Engineer: A leucine on a helix of nucleoside 2-deoxyribosyltransferase from Burkholderiaceae marks the site where our 69-residue minibinder is modelled to sit.

The target sequence is: MSHAASPRRPRVYLAGFDVFRPDALAHGAHLVATCSEFGFEGLYPLDVQVPENLDGPRQAAWIYRANIDAIRSADIVMANVNDFRGPGEPDSGTAFEIGFAAALGKEIWAYTADTRTLIERVPSQPGAQGRLCERGFLVEDFGLSKNLMIACAARIVQGDARACLTAMARGRVD

The starting binder is: MIVIDFTRSEEFARMPRRALLSIEEIARLSGVSESRLRGILPLRQLRDPQGRIRRSDFAIVVGYDDPRR

Folding the sequences together gives this model.
Amino acid sequence: MSHAASPRRPRVYLAGFDVFRPDALAHGAHLVATCSEFGFEGLYPLDVQVPENLDGPRQAAWIYRANIDAIRSADIVMANVNDFRGPGEPDSGTAFEIGFAAALGKEIWAYTADTRTLIERVPSQPGAQGRLCERGFLVEDFGLSKNLMIACAARIVQGDARACLTAMARGRVD
Amino acid sequence: MIVIDFTRSEEFARMPRRALLSIEEIARLSGVSESRLRGILPLRQLRDPQGRIRRSDFAIVVGYDDPRR
């Protein structure tokens, strides 16, 4: 496609429950450094400057606005969609961010170590209409590894962030 | 992007694991301004009522591999 000049590095918003890791700063620095290795500028949510004088709800609103602004400024969203709090359960904040990025027409990539289908990963029992999870809801059975809203919105790469960045970089040279 | 890397800091390596670090000390050791450090939510969550952070907790959040462990 046409490029008039050497553009700035593509900006990648780094969505994922990585921000809840006990070592979240170290992991974020590692993710951003890995992005740089592949020619991308990583935007990590915990890099946001949060004012000291906000109570919990206003702090949350500040972070929400900052993340929204970061996604708007990004060329790409790269999302960690590994199971977060249970089998088949990605982080809901990440799912929201993918949905927002999709509405903006952003390029969306996601990575997960386990690409088995939801039927294979979610504990379930037979029922009249299909397999039922432990809480009694039907398990999604489209042959997809993630909920259809995520799996249809993003290019899913098996592996870690590095594997995803490798695929992203190859796609852009083609 | 904030990089907080104390891998080569002999002073940090020698500190007792239970030592309490002020934001000022972290700034001196890291080269990151106090203002920026105060805005980092994971560090804020570790601060005691006097604004200090236990070295062992700090090491975890920044991924410092403590050679004495």
């Amino acid at each position: 496609m046409s490029h008039a000049a050497s553009p700035r590095r593509p900006r990648v918003y780094l969505a994922g429950f990585d921000v809840f890791r006990p070592d979240a700063l170290a992991h974020g620095a590692h993710l951003v450094a890995t992005c740089s290795e592949f020619g991308f500028e990583g935007l990590y949510p915990l890099d946001v400057q949060v004012p000291e004088n906000l109570d919990g709800p206003r702090q949350a609103a500040w972070i929400y606005r900052a993340n929204i602004d970061a996604i708007r400024s990004a060329d790409i969203v790269m999302a960690n969609v590994n199971d977060f709090r249970g089998p088949g359960e990605p982080d809901s904040g990440t799912a929201f961010e993918i949905g927002f990025a999709a509405a903006l027409g952003k390029e969306i990539w996601a990575y997960t170590a386990d690409t088995r289908t939801l039927i294979e990963r979610v504990p379930s029992q037979p029922g009249a209409q299909g397999r039922l999870c432990e809480r009694g809801f039907l398990v999604e059975d489209f042959g997809l590894s993630k909920n259809l809203m995520i799996a249809c919105a993003a290019r899913i790469v098996q592996g870690d962030a590095r594997a995803c960045l490798t695929a992203m970089a190859r796609g852009r040279v083609d | 992007m904030i990089v907080i890397d104390f891998t080569r800091s002999e002073e940090f390596a020698r500190m007792p694991r239970r030592a309490l670090l002020s934001i000022e000390e972290i700034a001196r050791l890291s080269g990151v301004s106090e203002s920026r450090l105060r805005g980092i939510l994971p560090l804020r969550q570790l601060r005691d009522p006097q604004g200090r952070i236990r070295r062992s907790d700090f090491a975890i959040v920044v991924g410092y591999d403590d050679p004495r462990r």

How do they meet?

Analyst: Every structure and binding outcome here is computed rather than measured. That leucine is target L25, and binder I40, P42, L43 and V61 gather around it. Nearby, the binder hydrogen-bonds to the target's D47 to P51 stretch, and binder R38, R44 and R47 meet target E52.

Engineer: Do the binder substitutions R47F and V61W leave binding intact?

Analyst: No, they severely impair predicted binding, so the start remains the running best. Phenylalanine cannot keep R47's salt bridge to target E52, and tryptophan may crowd target L25. No reliable pose emerges, and either could be responsible.

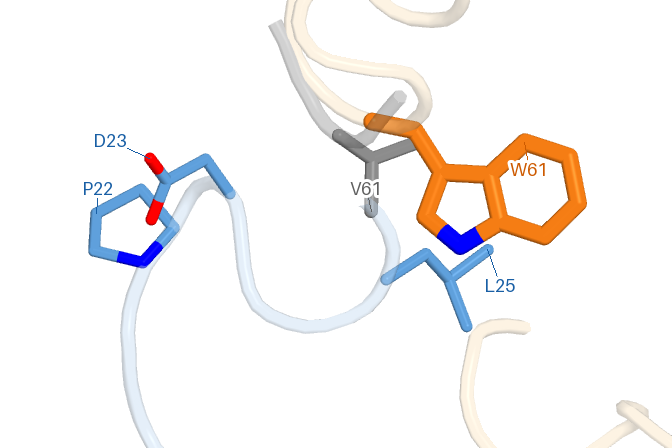
V61W is overlaid on the earlier pose, with the old side chain gray, the new one orange, and target P22, D23 and L25 blue. The close-ups each come from a single predicted structure, whose polar contacts are dashed; the discussion ignores those that don't recur across predictions.

Engineer: If we introduce M1R and P42A, should we expect the binder to improve?

Analyst: No, expect a steep decline. Binder M1 rests against target V32, and P42 against target L25 and L46. Adding charge at one position and removing a ring at the other may weaken this hydrophobic packing, though the variant cannot be placed reliably.

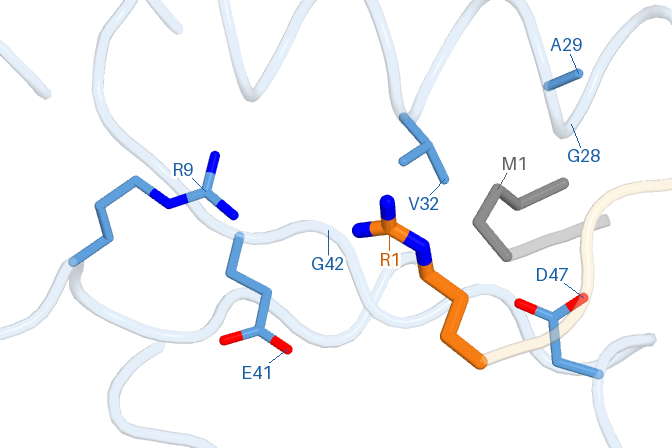
M1R is shown with target A29, V32 and D47.

Engineer: Say whether I40S hurts or helps binding.

Analyst: It helps in the prediction and becomes the running best. Isoleucine packs against target L25, while serine only grazes it. Less contact does not explain a gain, but a small polar residue may fit this binder loop more comfortably.

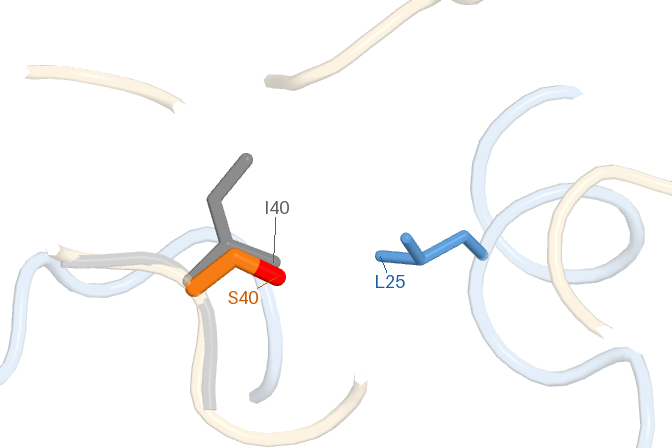
I40S is shown beside target L25.

Engineer: If we make A19E and V61L, do we lose affinity?

Analyst: No, we gain predicted affinity, and both carry forward. Binder position 19 makes no lasting target contact. L61 keeps valine's backbone hydrogen bonds to target L25 and A26 and its packing against L25. Elsewhere, binder R44 gains a hydrogen bond to target Q59 and binder I60 meets target D23, while binder L43 leaves L25. Leucine may fit better, but its effect is not isolated.

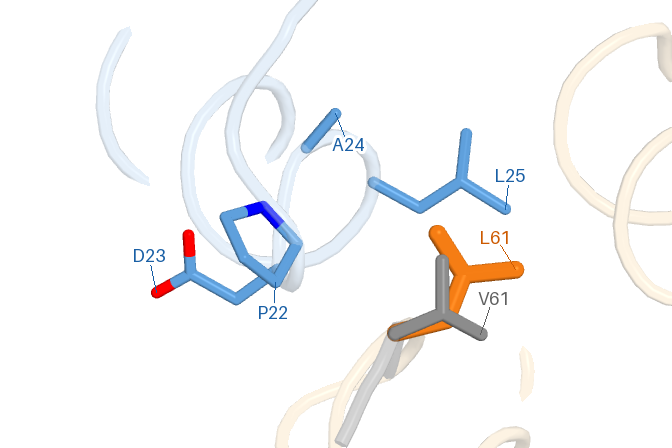
V61L is shown with target P22 through L25.

Engineer: Does L61A leave binding intact?

Analyst: No, predicted binding is badly impaired. Alanine keeps the backbone hydrogen bond to target A26 but loses both the bond and the packing with target L25. Binder L43 returns to L25, apparently without making up for the shortened side chain.

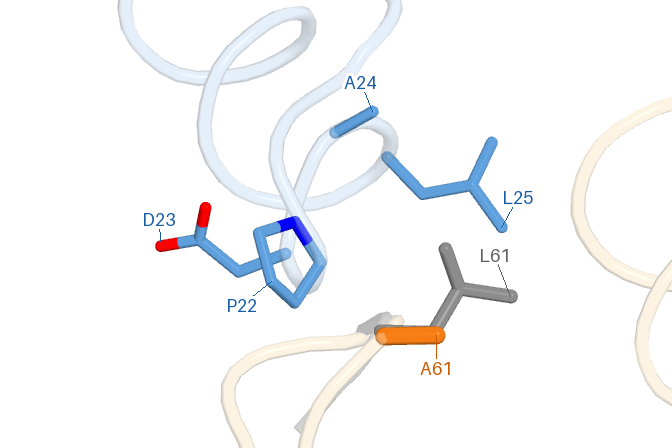
L61A is shown with target P22 through L25.

Engineer: Should we expect R38H to improve the binder?

Analyst: No, expect a decline. Arginine, on the binder's third helix, lies against target E52. Histidine keeps that contact and even adds a hydrogen bond, but it is mostly neutral, so it probably complements the glutamate less well.

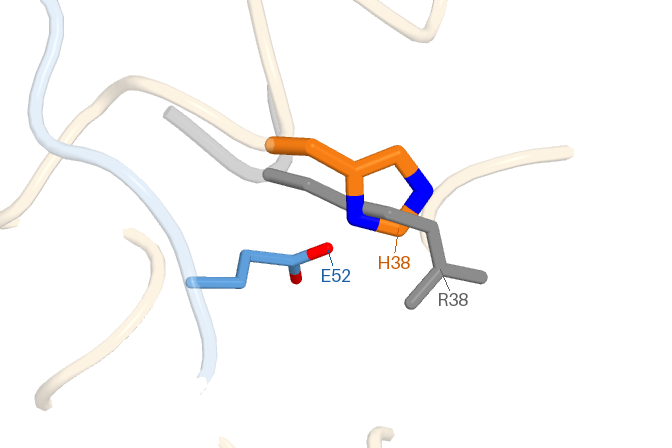
R38H is shown beside target E52.

Engineer: Do I2V and R44N together hurt or help?

Analyst: They hurt predicted binding. V2 loses isoleucine's faint touch on target D47 and Q49. R44, on the binder's fourth helix, hydrogen-bonds to target Q59 and the backbone of V50 and P51, whereas N44 holds no steady contact. Asparagine is plausibly too short, though the substitutions are not separated.

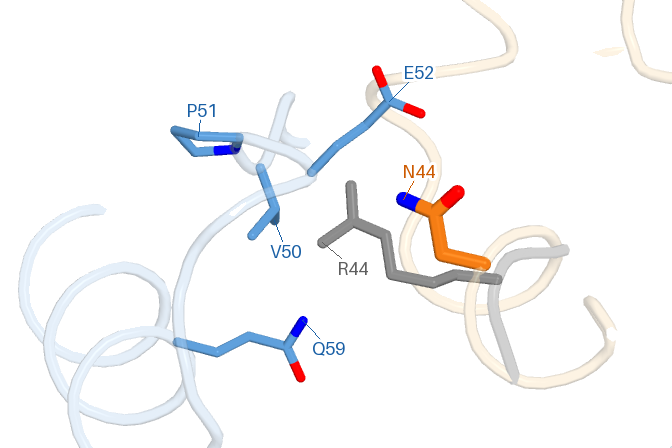
R44N is shown with target V50, P51, E52 and Q59.

Engineer: If we make R44F, do we lose affinity?

Analyst: Yes, predicted affinity falls. Phenylalanine leans on target Q59, and binder L41 picks up target I63, but arginine's hydrogen bonds disappear along with its packing on target V50 and E52. That exposed backbone seems to prefer a hydrogen-bond donor to an aromatic ring.

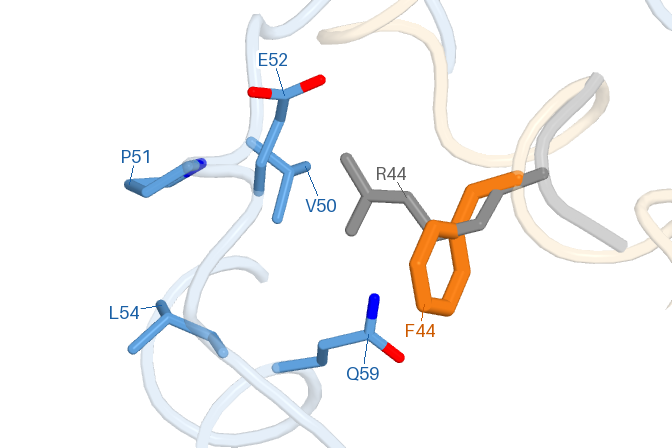
R44F is shown with target V50, P51, E52, L54 and Q59.

Engineer: Is binding left intact by R36K with L61A?

Analyst: No, it is heavily impaired in the prediction. At binder position 36, arginine by now only brushes target Q49, and lysine does the same. A61 again loses its packing and backbone bond with target L25. Given its effect alone, L61A is the likely cause.

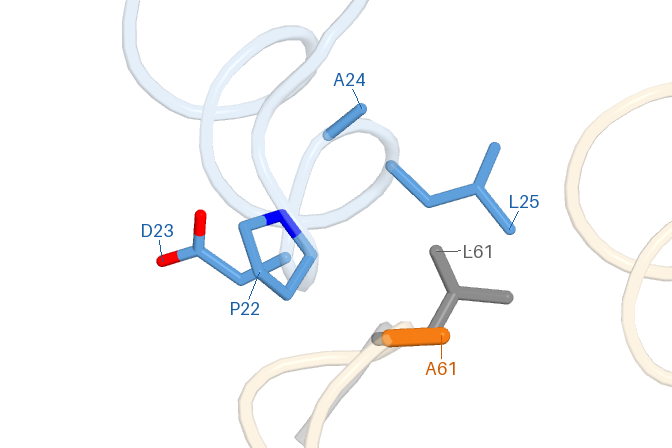
L61A is drawn beside target P22, D23, A24 and L25.

Engineer: If we introduce L41E and P42T, should we expect improvement?

Analyst: No, expect a large decline, with no dependable pose. In the running best, binder L41 lightly touches target V50, Q59 and I63, and P42 sits against target L25 and L46. A charge and a hydroxyl may both suit these largely nonpolar surroundings poorly.

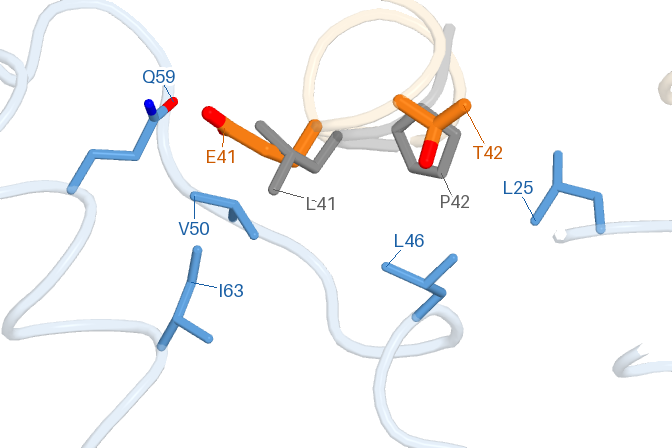
L41E and P42T are overlaid on the earlier pose with target L25, L46, V50, Q59 and I63.

Engineer: Say whether I4P with R44Q hurts or helps.

Analyst: The pair helps predicted binding and joins the running best. Binder position 4 has no steady target contact either way. Q44 keeps the hydrogen bond to target V50's backbone and the packing on E52, while binder L41 settles against target Q59 and I63. Glutamine is longer than asparagine and, unlike phenylalanine, donates hydrogen bonds, which may explain its fit. Proline could also contribute by stiffening its loop.

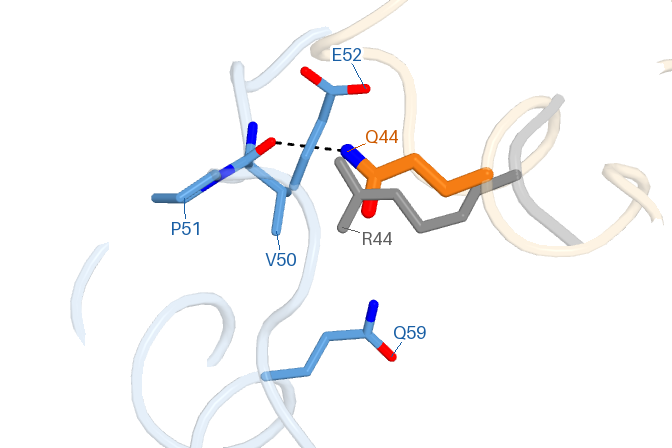
R44Q is shown with target V50, P51, E52 and Q59.

Engineer: Do we lose affinity with E10D and R36Q?

Analyst: No, predicted affinity rises, and both are kept. Position 10, on the binder's first helix, has no lasting target contact, and Q36 skims target Q49 just as arginine does. The contacts do not explain this gain.

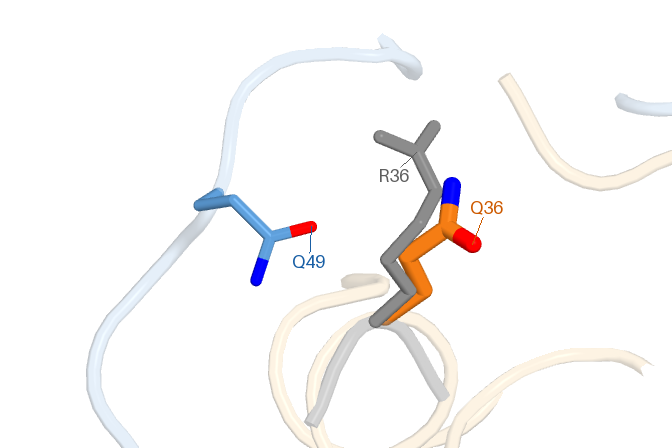
R36Q is shown beside target Q49.

Engineer: Do S40M and L61I leave binding intact?

Analyst: No, predicted binding drops sharply, and the binder's placement becomes uncertain. Both positions border target L25. Methionine adds bulk where serine hardly touches, and isoleucine branches close to a backbone that hydrogen-bonds to the target. Either might disturb the fit.

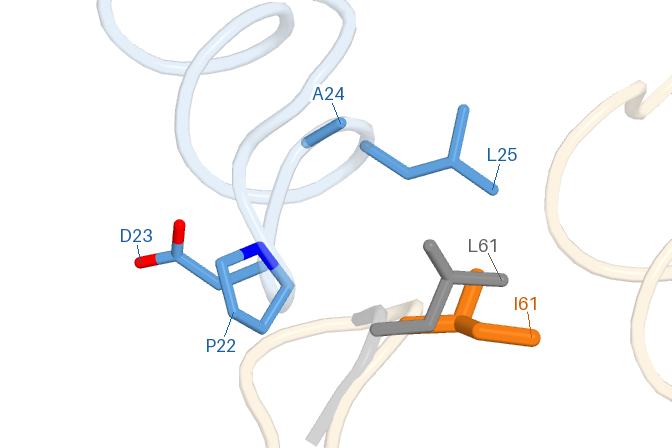
L61I is overlaid on the earlier pose with target P22 through L25.

Engineer: Should we expect M1Y and P42Y to improve the binder?

Analyst: No, expect a major decline. Y1 keeps methionine's contacts with target A29 and V32 but loses D47. Y42 still meets target L25 and L46, adding A24 and a hydrogen bond to V19's backbone. These contacts hardly explain the loss, so proline's compact, rigid shape may matter.

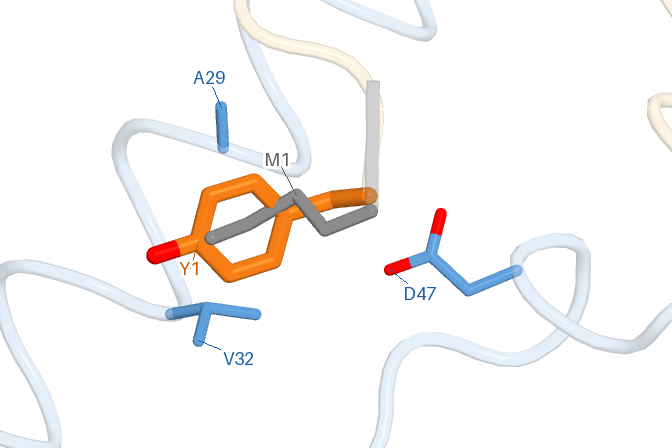
M1Y is shown with target A29, V32 and D47.

Engineer: Does Q44R with L61A hurt or help?

Analyst: It hurts predicted binding greatly. Arginine regains the bond to target P51's backbone but lacks the one to target Q59 that glutamine now makes. A61 keeps its backbone bonds in this round, yet loses its packing on target L25. Every alanine variant at this position shares that loss, suggesting that the side chain itself matters.

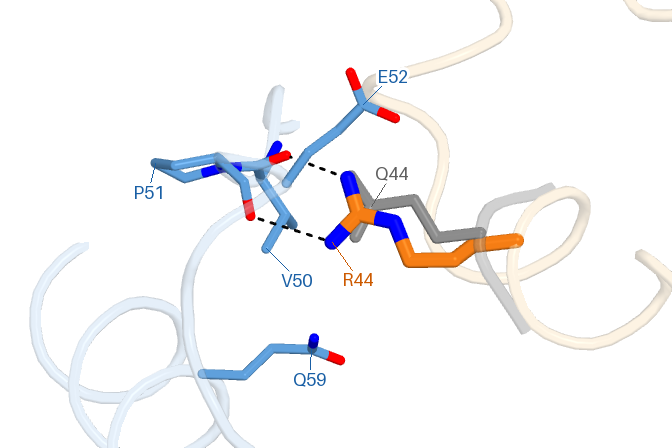
Q44R is shown with target V50, P51, E52 and Q59.

Engineer: If we make R38E, do we lose affinity?

Analyst: Yes, predicted affinity falls steeply, and no trustworthy pose remains. In the running best, binder R38 forms a salt bridge with target E52. Glutamate reverses the charge, probably turning attraction into repulsion, which fits the milder decline with histidine.

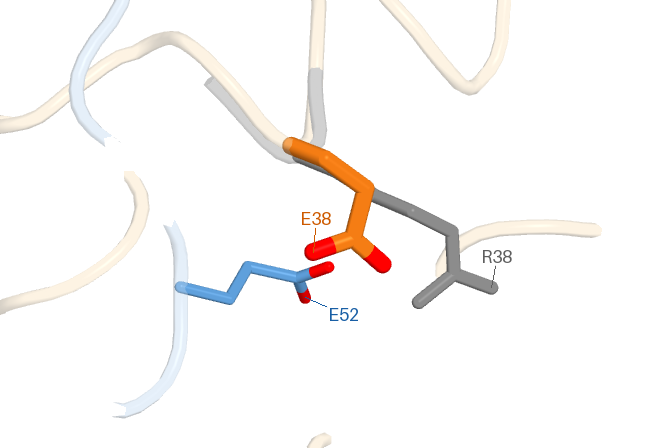
R38E is overlaid on the earlier pose beside target E52.

Engineer: Does S40E leave binding intact?

Analyst: No, it severely impairs predicted binding. Serine only grazes target L25, while glutamate would bring a larger, charged group near target L25, L46 and the acidic D47. Burial of charge or repulsion is plausible, but there is no reliable pose to confirm either.

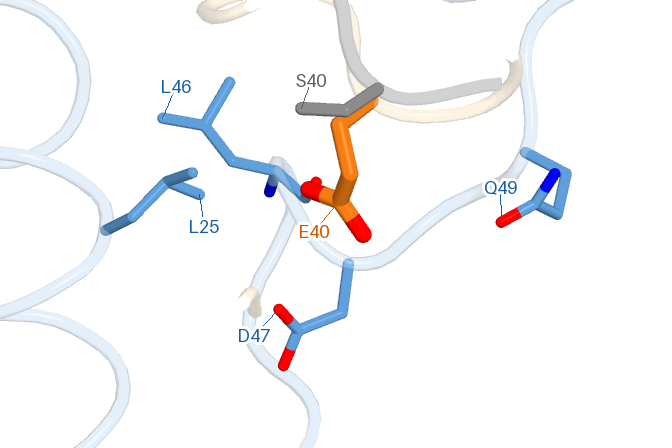
S40E is overlaid on the earlier pose with target L25, L46, D47 and Q49.

Engineer: Which design is best overall?

Analyst: The one from round twelve, carrying I4P, E10D, A19E, R36Q, I40S, R44Q and V61L. It is predicted to bind far better than the start, with a confidently modelled interface.

Its sequence is: MIVPDFTRSDEFARMPRRELLSIEEIARLSGVSESQLRGSLPLQQLRDPQGRIRRSDFAILVGYDDPRR

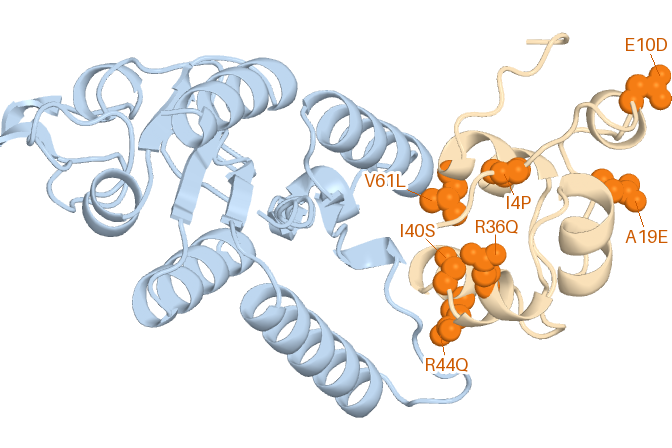
The final complex shows the target in pale blue and the binder in pale orange, with side chains that differ from the start as orange spheres.

Engineer: So what does this target want from a binder?

Analyst: The predictions favor closely fitted hydrophobic packing around target L25. Leucine at binder position 61 supplies it alongside backbone hydrogen bonds, and proline at 42 spans target L25 and L46, although that proline is never changed alone. At binder position 40, small serine is preferred to isoleucine or glutamate. Binder M1 and I60 extend the packing to target V32 and P22.

Along the target's Q49 to E52 loop, they favor hydrogen bonds and positive charge. Binder S35 and G39 bond through their backbones, position 44 suits a donor long enough to reach target V50, such as glutamine, and binder R38 and R47 pair with target E52.

The clearest things to avoid in the binder are alanine at 61, glutamate at 38 or 40, histidine at 38 and phenylalanine at 44. Replacing M1, L41, P42 or R47, or putting tryptophan or isoleucine at 61, is also disfavored in the predictions, though that evidence comes only from paired substitutions.